# Designing a minibinder against ribosomal protein bL21

The target is large ribosomal subunit protein bL21 from Similichlamydia.

Target sequence: MDLAYAVARTGGKQYKFEPGHYVDVELLGAESGQTLELCDVLAIRENGGKLVLGSPFIPGAKVVVRVLGSVAGEKLIFFRYKRRKRCRRRLGHRQKYSRIEVLEIVRG

Starting binder sequence: SEYRLYERMKRWLEQNFPDYIMLLAIFEYLMEEKGMNLTADEFFNALLKYGISENIAREVAAAFERIKAQQ

Computed backbone of the complex, before any changes:
Amino acid sequence: MDLAYAVARTGGKQYKFEPGHYVDVELLGAESGQTLELCDVLAIRENGGKLVLGSPFIPGAKVVVRVLGSVAGEKLIFFRYKRRKRCRRRLGHRQKYSRIEVLEIVRG
Amino acid sequence: SEYRLYERMKRWLEQNFPDYIMLLAIFEYLMEEKGMNLTADEFFNALLKYGISENIAREVAAAFERIKAQQ
Repeated sequence: MDLAYAVARTGGKQYKFEPGHYVDVELLGAESGQTLELCDVLAIRENGGKLVLGSPFIPGAKVVVRVLGSVAGEKLIFFRYKRRKRCRRRLGHRQKYSRIEVLEIVRG
Repeated sequence: SEYRLYERMKRWLEQNFPDYIMLLAIFEYLMEEKGMNLTADEFFNALLKYGISENIAREVAAAFERIKAQQ
């Protein structure tokens, strides 16, 4: 592999993608086994080479991933200081993520 | 050492910016080029060059200076 990693944005967040590794990202709505291309690539680091930065995206760049499934993240609990006993609370929600395997980085 | 400076800067960025990944990538690249010779002014200017807002670049470079001084 010529490329060490890419930084790409999906679901409004940035992630570092290394070929042969998995990353847990905002839920993609894709099925397990599906191959996807992430095109919002902000940066690519070459092995032993330069950091290539986009303005803000690198044209033609993509990260090819395979969806491994969904995983549950840390349970989110909303805490509020109660001033009154009748204050309703909304209890926690377990955040869901898509686990994706990084297959390759294409520079374009 | 460079490793300790890197680890402390990485932790600070993680603690202070939800979208720290690009900031860290720029820092890593500069450290590979300059190592312990990297100055806060150089870091600040590089952050601006890469499109980081002046307010963020100032805050990050100032943190780098403080962390480096503690080595």

All structures and binding effects described here are computed predictions, and none is an experimental measurement.

## The binder's second helix

Step 1. What happens with E28L, which turns an acid in the binder's second helix into a leucine?

Result: The predicted effect is strongly negative. Glu28 only grazes target Tyr5, yet with Leu28 the binder finds no reliable placement. So faint a contact does not explain the loss, though the charge may matter. The starting design remains the parent, the best so far, against which each swap is judged.

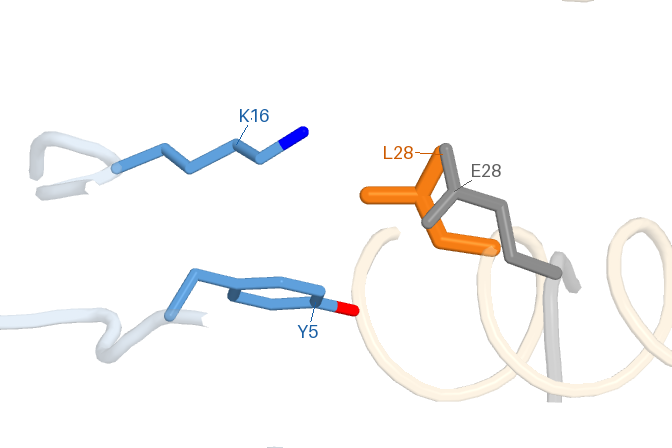
E28L near target Tyr5 and Lys16, with the old side chain in gray, the new one in orange and target residues in blue. Dashes in these pictures mark polar contacts in a single prediction; only those that persist from model to model count as bonds in the text.

Step 2. How does Y29V, a small branched side chain in place of a ring, fare next door?

Result: Predicted affinity is about the same, and the parent stays. Tyr29 lies against target Lys50 and Leu51, while Val29 meets Leu51 and Leu53 in a shifted pose. Binder Asp19 leaves target Gln14, which instead gains packing from Tyr20 and a backbone hydrogen bond with Ile21. These exchanges seem to balance.

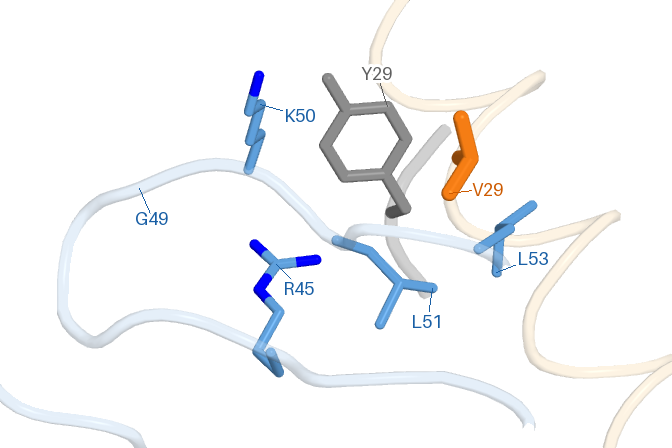
Y29V with target Arg45, Gly49, Lys50, Leu51 and Leu53.

Step 3. What if E28D keeps the charge at position 28 but shortens the side chain?

Result: The variant ranks level with the parent and is not kept. Asp28 gives up the faint touch on target Tyr5, and the contacts around target Gln14 rearrange as in step 2. Since aspartate is tolerated and leucine is not, the acid group probably counts for more than that touch.

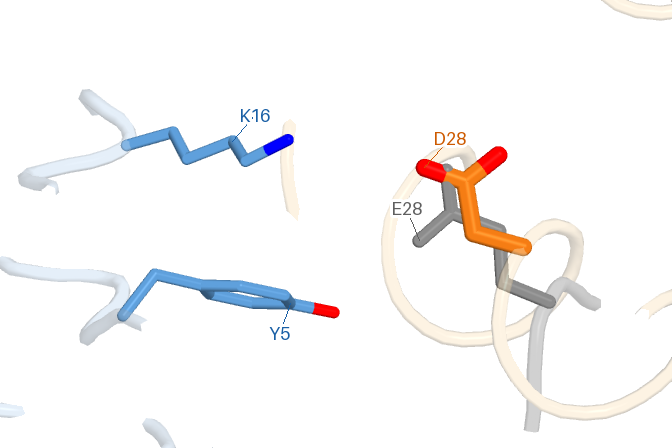
E28D near target Tyr5 and Lys16.

Step 4. And what does E28P do at the same site?

Result: This binder is predicted to bind worse. Where Glu28 brushes target Tyr5, Pro28 leaves the docking uncertain. Proline removes the charge and lacks the backbone NH that a helix uses for hydrogen bonding, so either could be responsible.

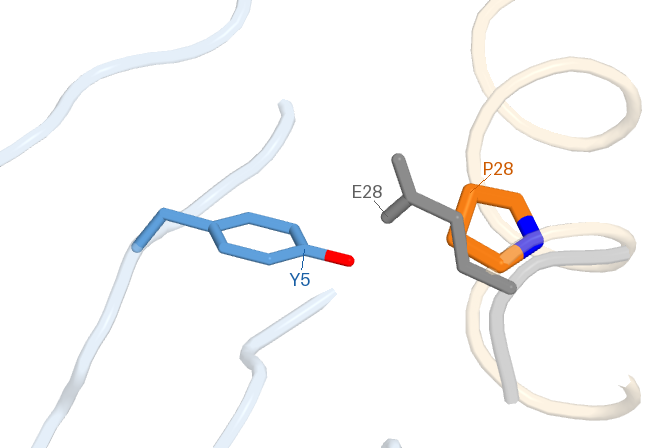
E28P overlaid on the parent's pose, beside target Tyr5.

Step 5. Earlier in the helix, what comes of making a methionine acidic with M22E?

Result: Predicted affinity is far lower. Met22 nestles against target Val7, Gln14, Leu42 and Ala43, and its backbone hydrogen-bonds to Gln14. With Glu22, no dependable complex emerges. The patch is mostly nonpolar, and a carboxylate there would probably have to shed water without finding a compensating charge.

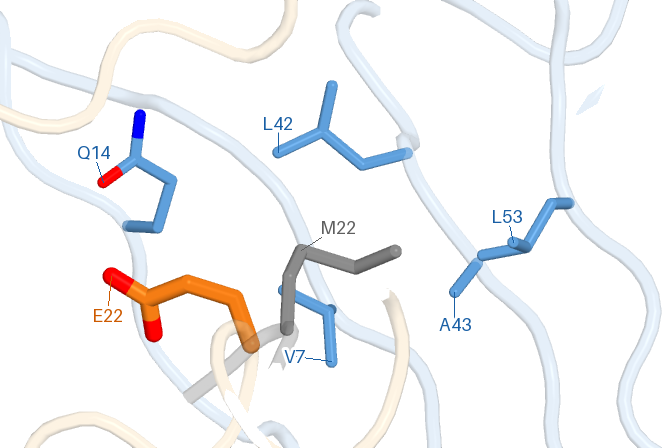
M22E with target Val7, Gln14, Leu42, Ala43 and Leu53.

## The first helix

Step 6. What is the effect of trimming an arginine with R8A?

Result: The predicted effect is neutral, so the parent is unchanged. Neither Arg8 nor Ala8 has a lasting contact with the target. A salt bridge appears elsewhere, between binder Asp19 and target Arg9, but brings no net gain.

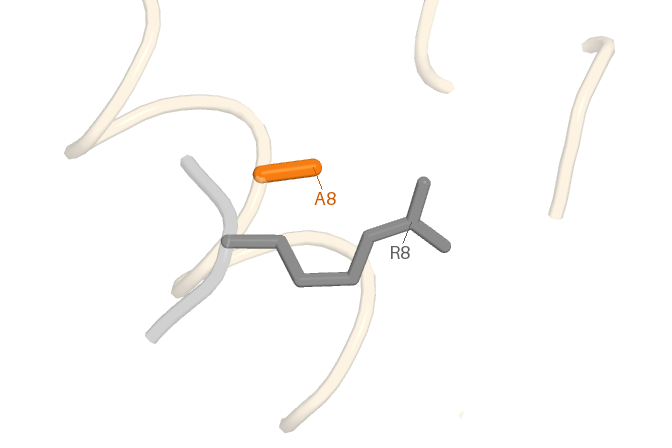
R8A, with no target residue near enough to be drawn.

## Along the second helix

Step 7. What follows when M22G removes the side chain at position 22?

Result: The design ranks far lower. The packing of Met22 on target Val7, Gln14, Leu42 and Ala43 gives way to an unresolved pose. Glycine could in principle still make the backbone hydrogen bond, so the likely causes are the emptied patch and a more flexible helix.

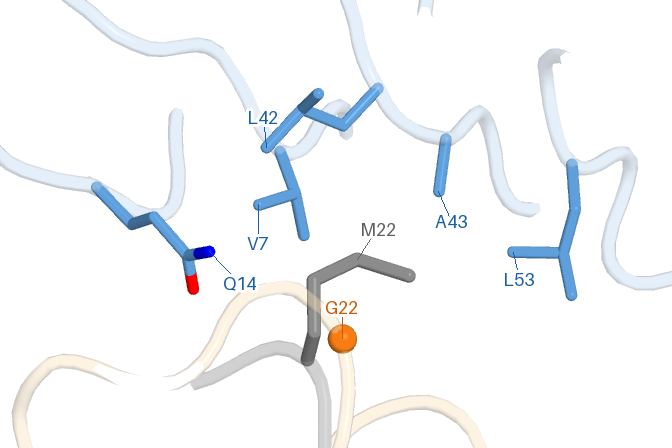
M22G overlaid on the parent's pose, with target Val7, Gln14, Leu42, Ala43 and Leu53.

Step 8. One turn along, how does the much larger side chain of A25W do?

Result: It is predicted to bind much worse. Ala25 just reaches target Tyr5 and Leu51, and the Trp25 variant has no trustworthy docking. A light contact need not mean spare room: the helix may sit too close to these target strands to admit an indole ring.

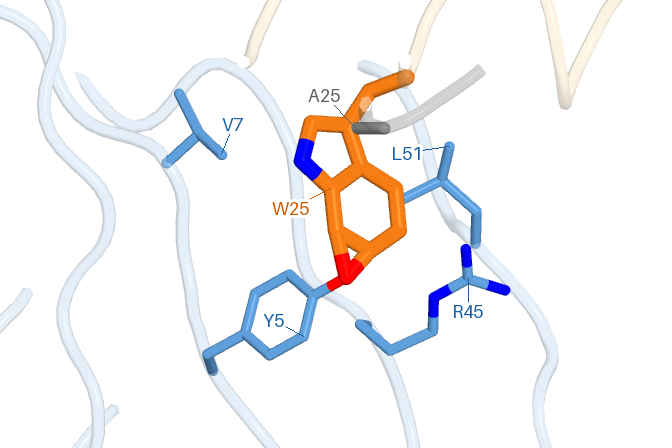
A25W with target Tyr5, Val7, Arg45 and Leu51.

Step 9. Farther down the helix, what does E32A change?

Result: The predicted effect is negative. Glu32 forms a salt bridge with target Arg45, which alanine cannot do, and the modelled placement becomes doubtful. That charge pair probably helps secure this end of the helix.

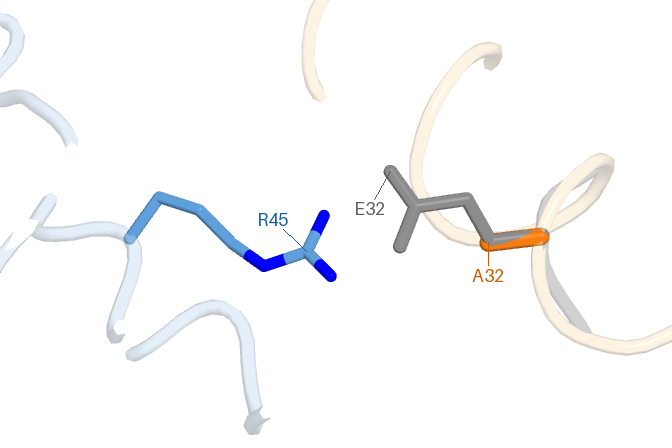
E32A overlaid on the parent's pose, beside target Arg45.

## The third helix

Step 10. What happens when Y50T puts a threonine in place of a tyrosine?

Result: Predicted affinity is higher, and this variant becomes the parent. Both Tyr50 and Thr50 rest on target Leu53, so the contacts do not account for the gain. Perhaps the smaller side chain lets the binder settle more easily beside that leucine.

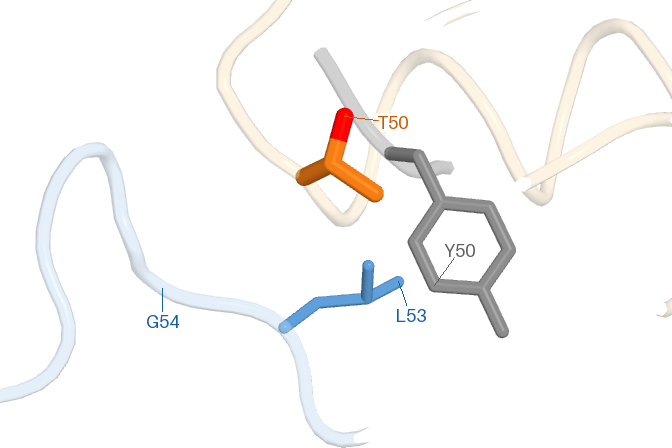
Y50T with target Leu53 and Gly54.

## The helix face toward Gln14 and Arg45

Step 11. With Thr50 in place, how does an aromatic ring at position 22, M22F, compare?

Result: The predicted effect is strongly positive, and the swap is carried forward. In this parent, Met22 packs against target Leu42 and Ala43. Phe22 keeps Leu42 and the backbone hydrogen bond to Gln14, but trades Ala43 for Pro56 in a target loop. A broad, rigid ring plausibly suits the nonpolar surfaces of leucine and proline better than a thin, flexible chain.

The change also spreads. Binder Glu28 gains a salt bridge with target Arg45, Tyr29 moves from target Lys50 to Leu53, and Thr50 lets go of Leu53. Some of the benefit may come from this reseating.

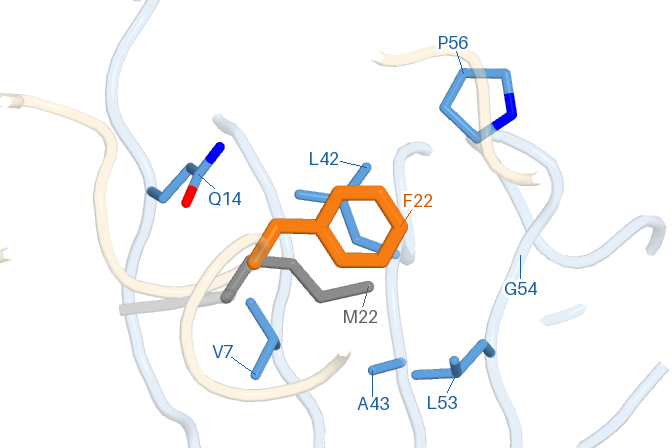
M22F with target Val7, Gln14, Leu42, Ala43, Leu53, Gly54 and Pro56.

Step 12. What does E28D do on this new parent?

Result: This time the variant ranks far lower. Asp28 still pairs with target Arg45, but binder Phe22 slips from Pro56 to Ala43 and Leu53, and Tyr29 returns from Leu53 to Lys50. The shorter acid may hold its bridge only by pulling the helix out of position. A swap that is neutral in one design, as in step 3, can be costly in another.

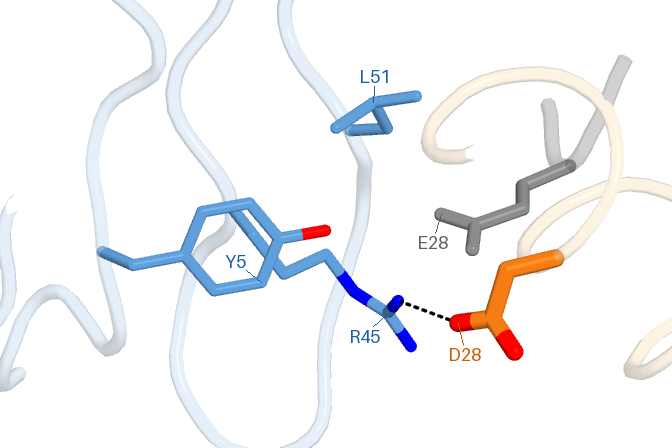
E28D with target Tyr5, Arg45 and Leu51.

Step 13. What about reversing a charge with E32K?

Result: The binder is predicted to bind far worse. Lys32 replaces the salt bridge from Glu32 to target Arg45 with likely repulsion, and no convincing pose remains. Together with E32A, this suggests that the position needs a negative charge.

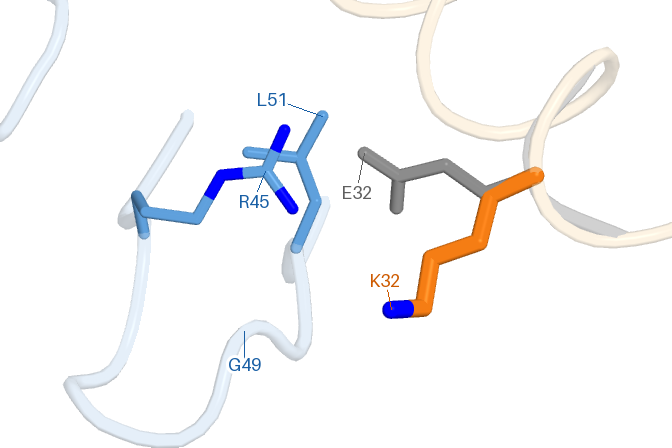
E32K overlaid on the parent's pose, with target Arg45, Gly49 and Leu51.

Step 14. Near the start of the helix, how does Y20Q fare?

Result: Predicted affinity is essentially unchanged, and the parent keeps Tyr20. Tyrosine and glutamine both merely skim target Gln14, although binder Asp19 loses its packing on that residue. The ring at position 20 appears to contribute little.

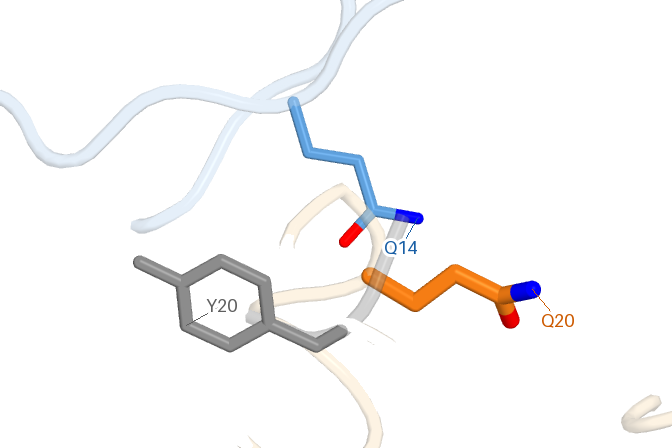
Y20Q beside target Gln14.

Step 15. What does E28L do now that the parent carries Phe22 and Thr50?

Result: Once again the predicted effect is strongly negative. Here Glu28 is paired with target Arg45, a bond leucine cannot make, and the binder loses its well-defined placement. Leucine fares badly on both parents, which points to a preference for an acid at this site.

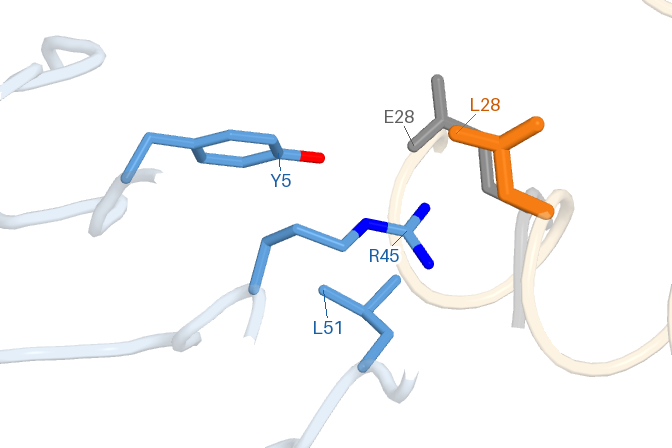
E28L overlaid on the parent's pose, with target Tyr5, Arg45 and Leu51.

Step 16. What comes of I21L, which only moves a branch in the side chain?

Result: The variant ranks higher and takes over as the parent. Like Ile21 in the preceding parent, Leu21 lies against target Val7, Gln14 and Tyr15 and keeps a backbone hydrogen bond to Gln14. What is new is a hydrogen bond from binder Asp19 to the backbone of Gln14. Leucine branches farther from the main chain and generally suits helices better, which may let this segment sit more snugly.

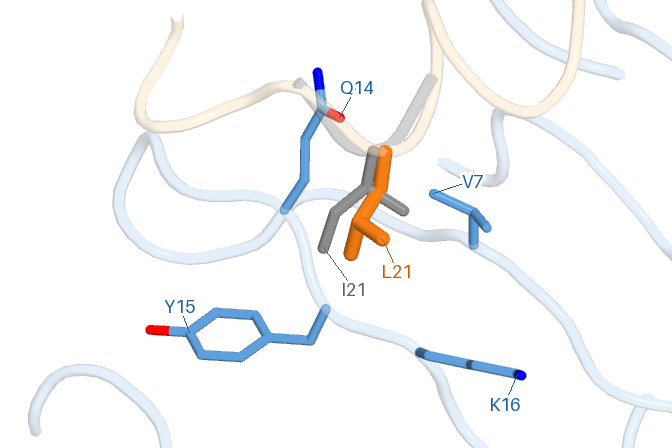
I21L with target Val7, Gln14, Tyr15 and Lys16.

Step 17. How does the same amino acid do one position along, with F22L?

Result: Predicted affinity is much lower, so Phe22 stays. Leu22 retains the backbone hydrogen bond to target Gln14 but loses the ring's contacts with Leu42 and Pro56. Binder Glu28 parts from target Arg45, and Tyr29 moves from Leu53 back to Lys50. New packing of Ala25 on target Tyr5 and Thr50 on Leu53 does not compensate. Being nonpolar is apparently not enough here, and leucine probably lacks the reach.

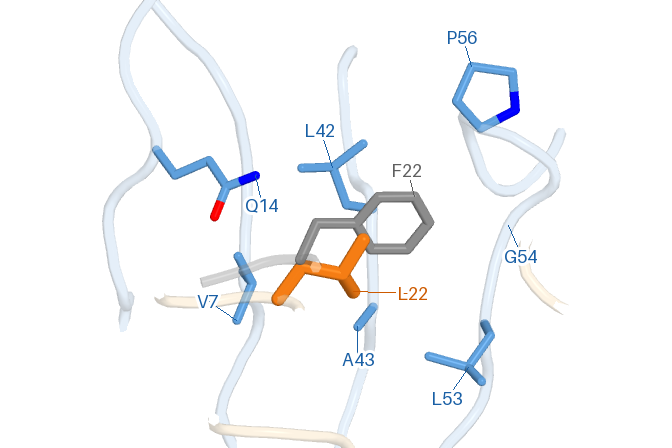
F22L with target Val7, Gln14, Leu42, Ala43, Leu53, Gly54 and Pro56.

## The whole interface

The best design is I21L+M22F+Y50T. It is predicted to bind far better than the starting design, and its interface is modelled with confidence.

Final binder sequence: SEYRLYERMKRWLEQNFPDYLFLLAIFEYLMEEKGMNLTADEFFNALLKTGISENIAREVAAAFERIKAQQ

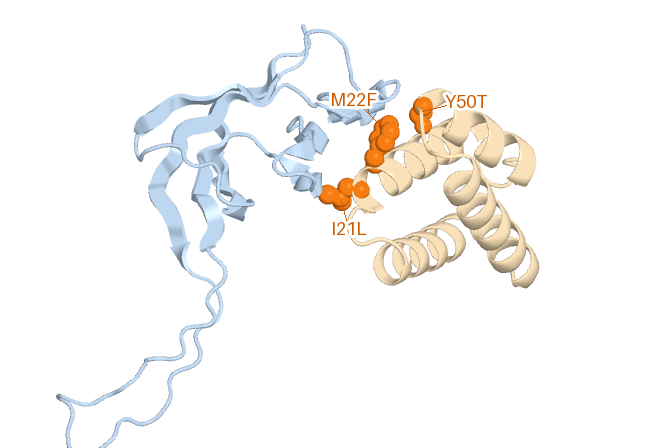
The final complex, with the target in pale blue, the binder in pale orange and side chains that differ from the start as orange spheres.

What does this target want from a binder? The predictions favor a helix with nonpolar side chains at one end and acids at the other. At binder position 22 they favor phenylalanine, spanning target Leu42 and Pro56, and at 21 leucine, against Val7, Gln14 and Tyr15. Both hydrogen-bond to target Gln14 through their backbones, while binder Asp19 packs on Lys13 and Gln14 and bonds to the Gln14 backbone.

In the middle, binder Ile26 covers target Leu53, and Tyr29 covers Leu51 and Leu53, where valine does about as well in the starting design. At the far end, the predictions favor glutamate at both 28 and 32, each paired with target Arg45. Threonine is preferred to tyrosine at binder position 50, though it makes no steady contact in the final complex, and positions 8 and 20 tolerate the swaps tried.

The predictions argue against glutamate, glycine or leucine at 22, the bulk of tryptophan at 25, removing either acid at 28 or 32, and a positive charge at 32. With Phe22 in place, even shortening Glu28 to aspartate is best avoided.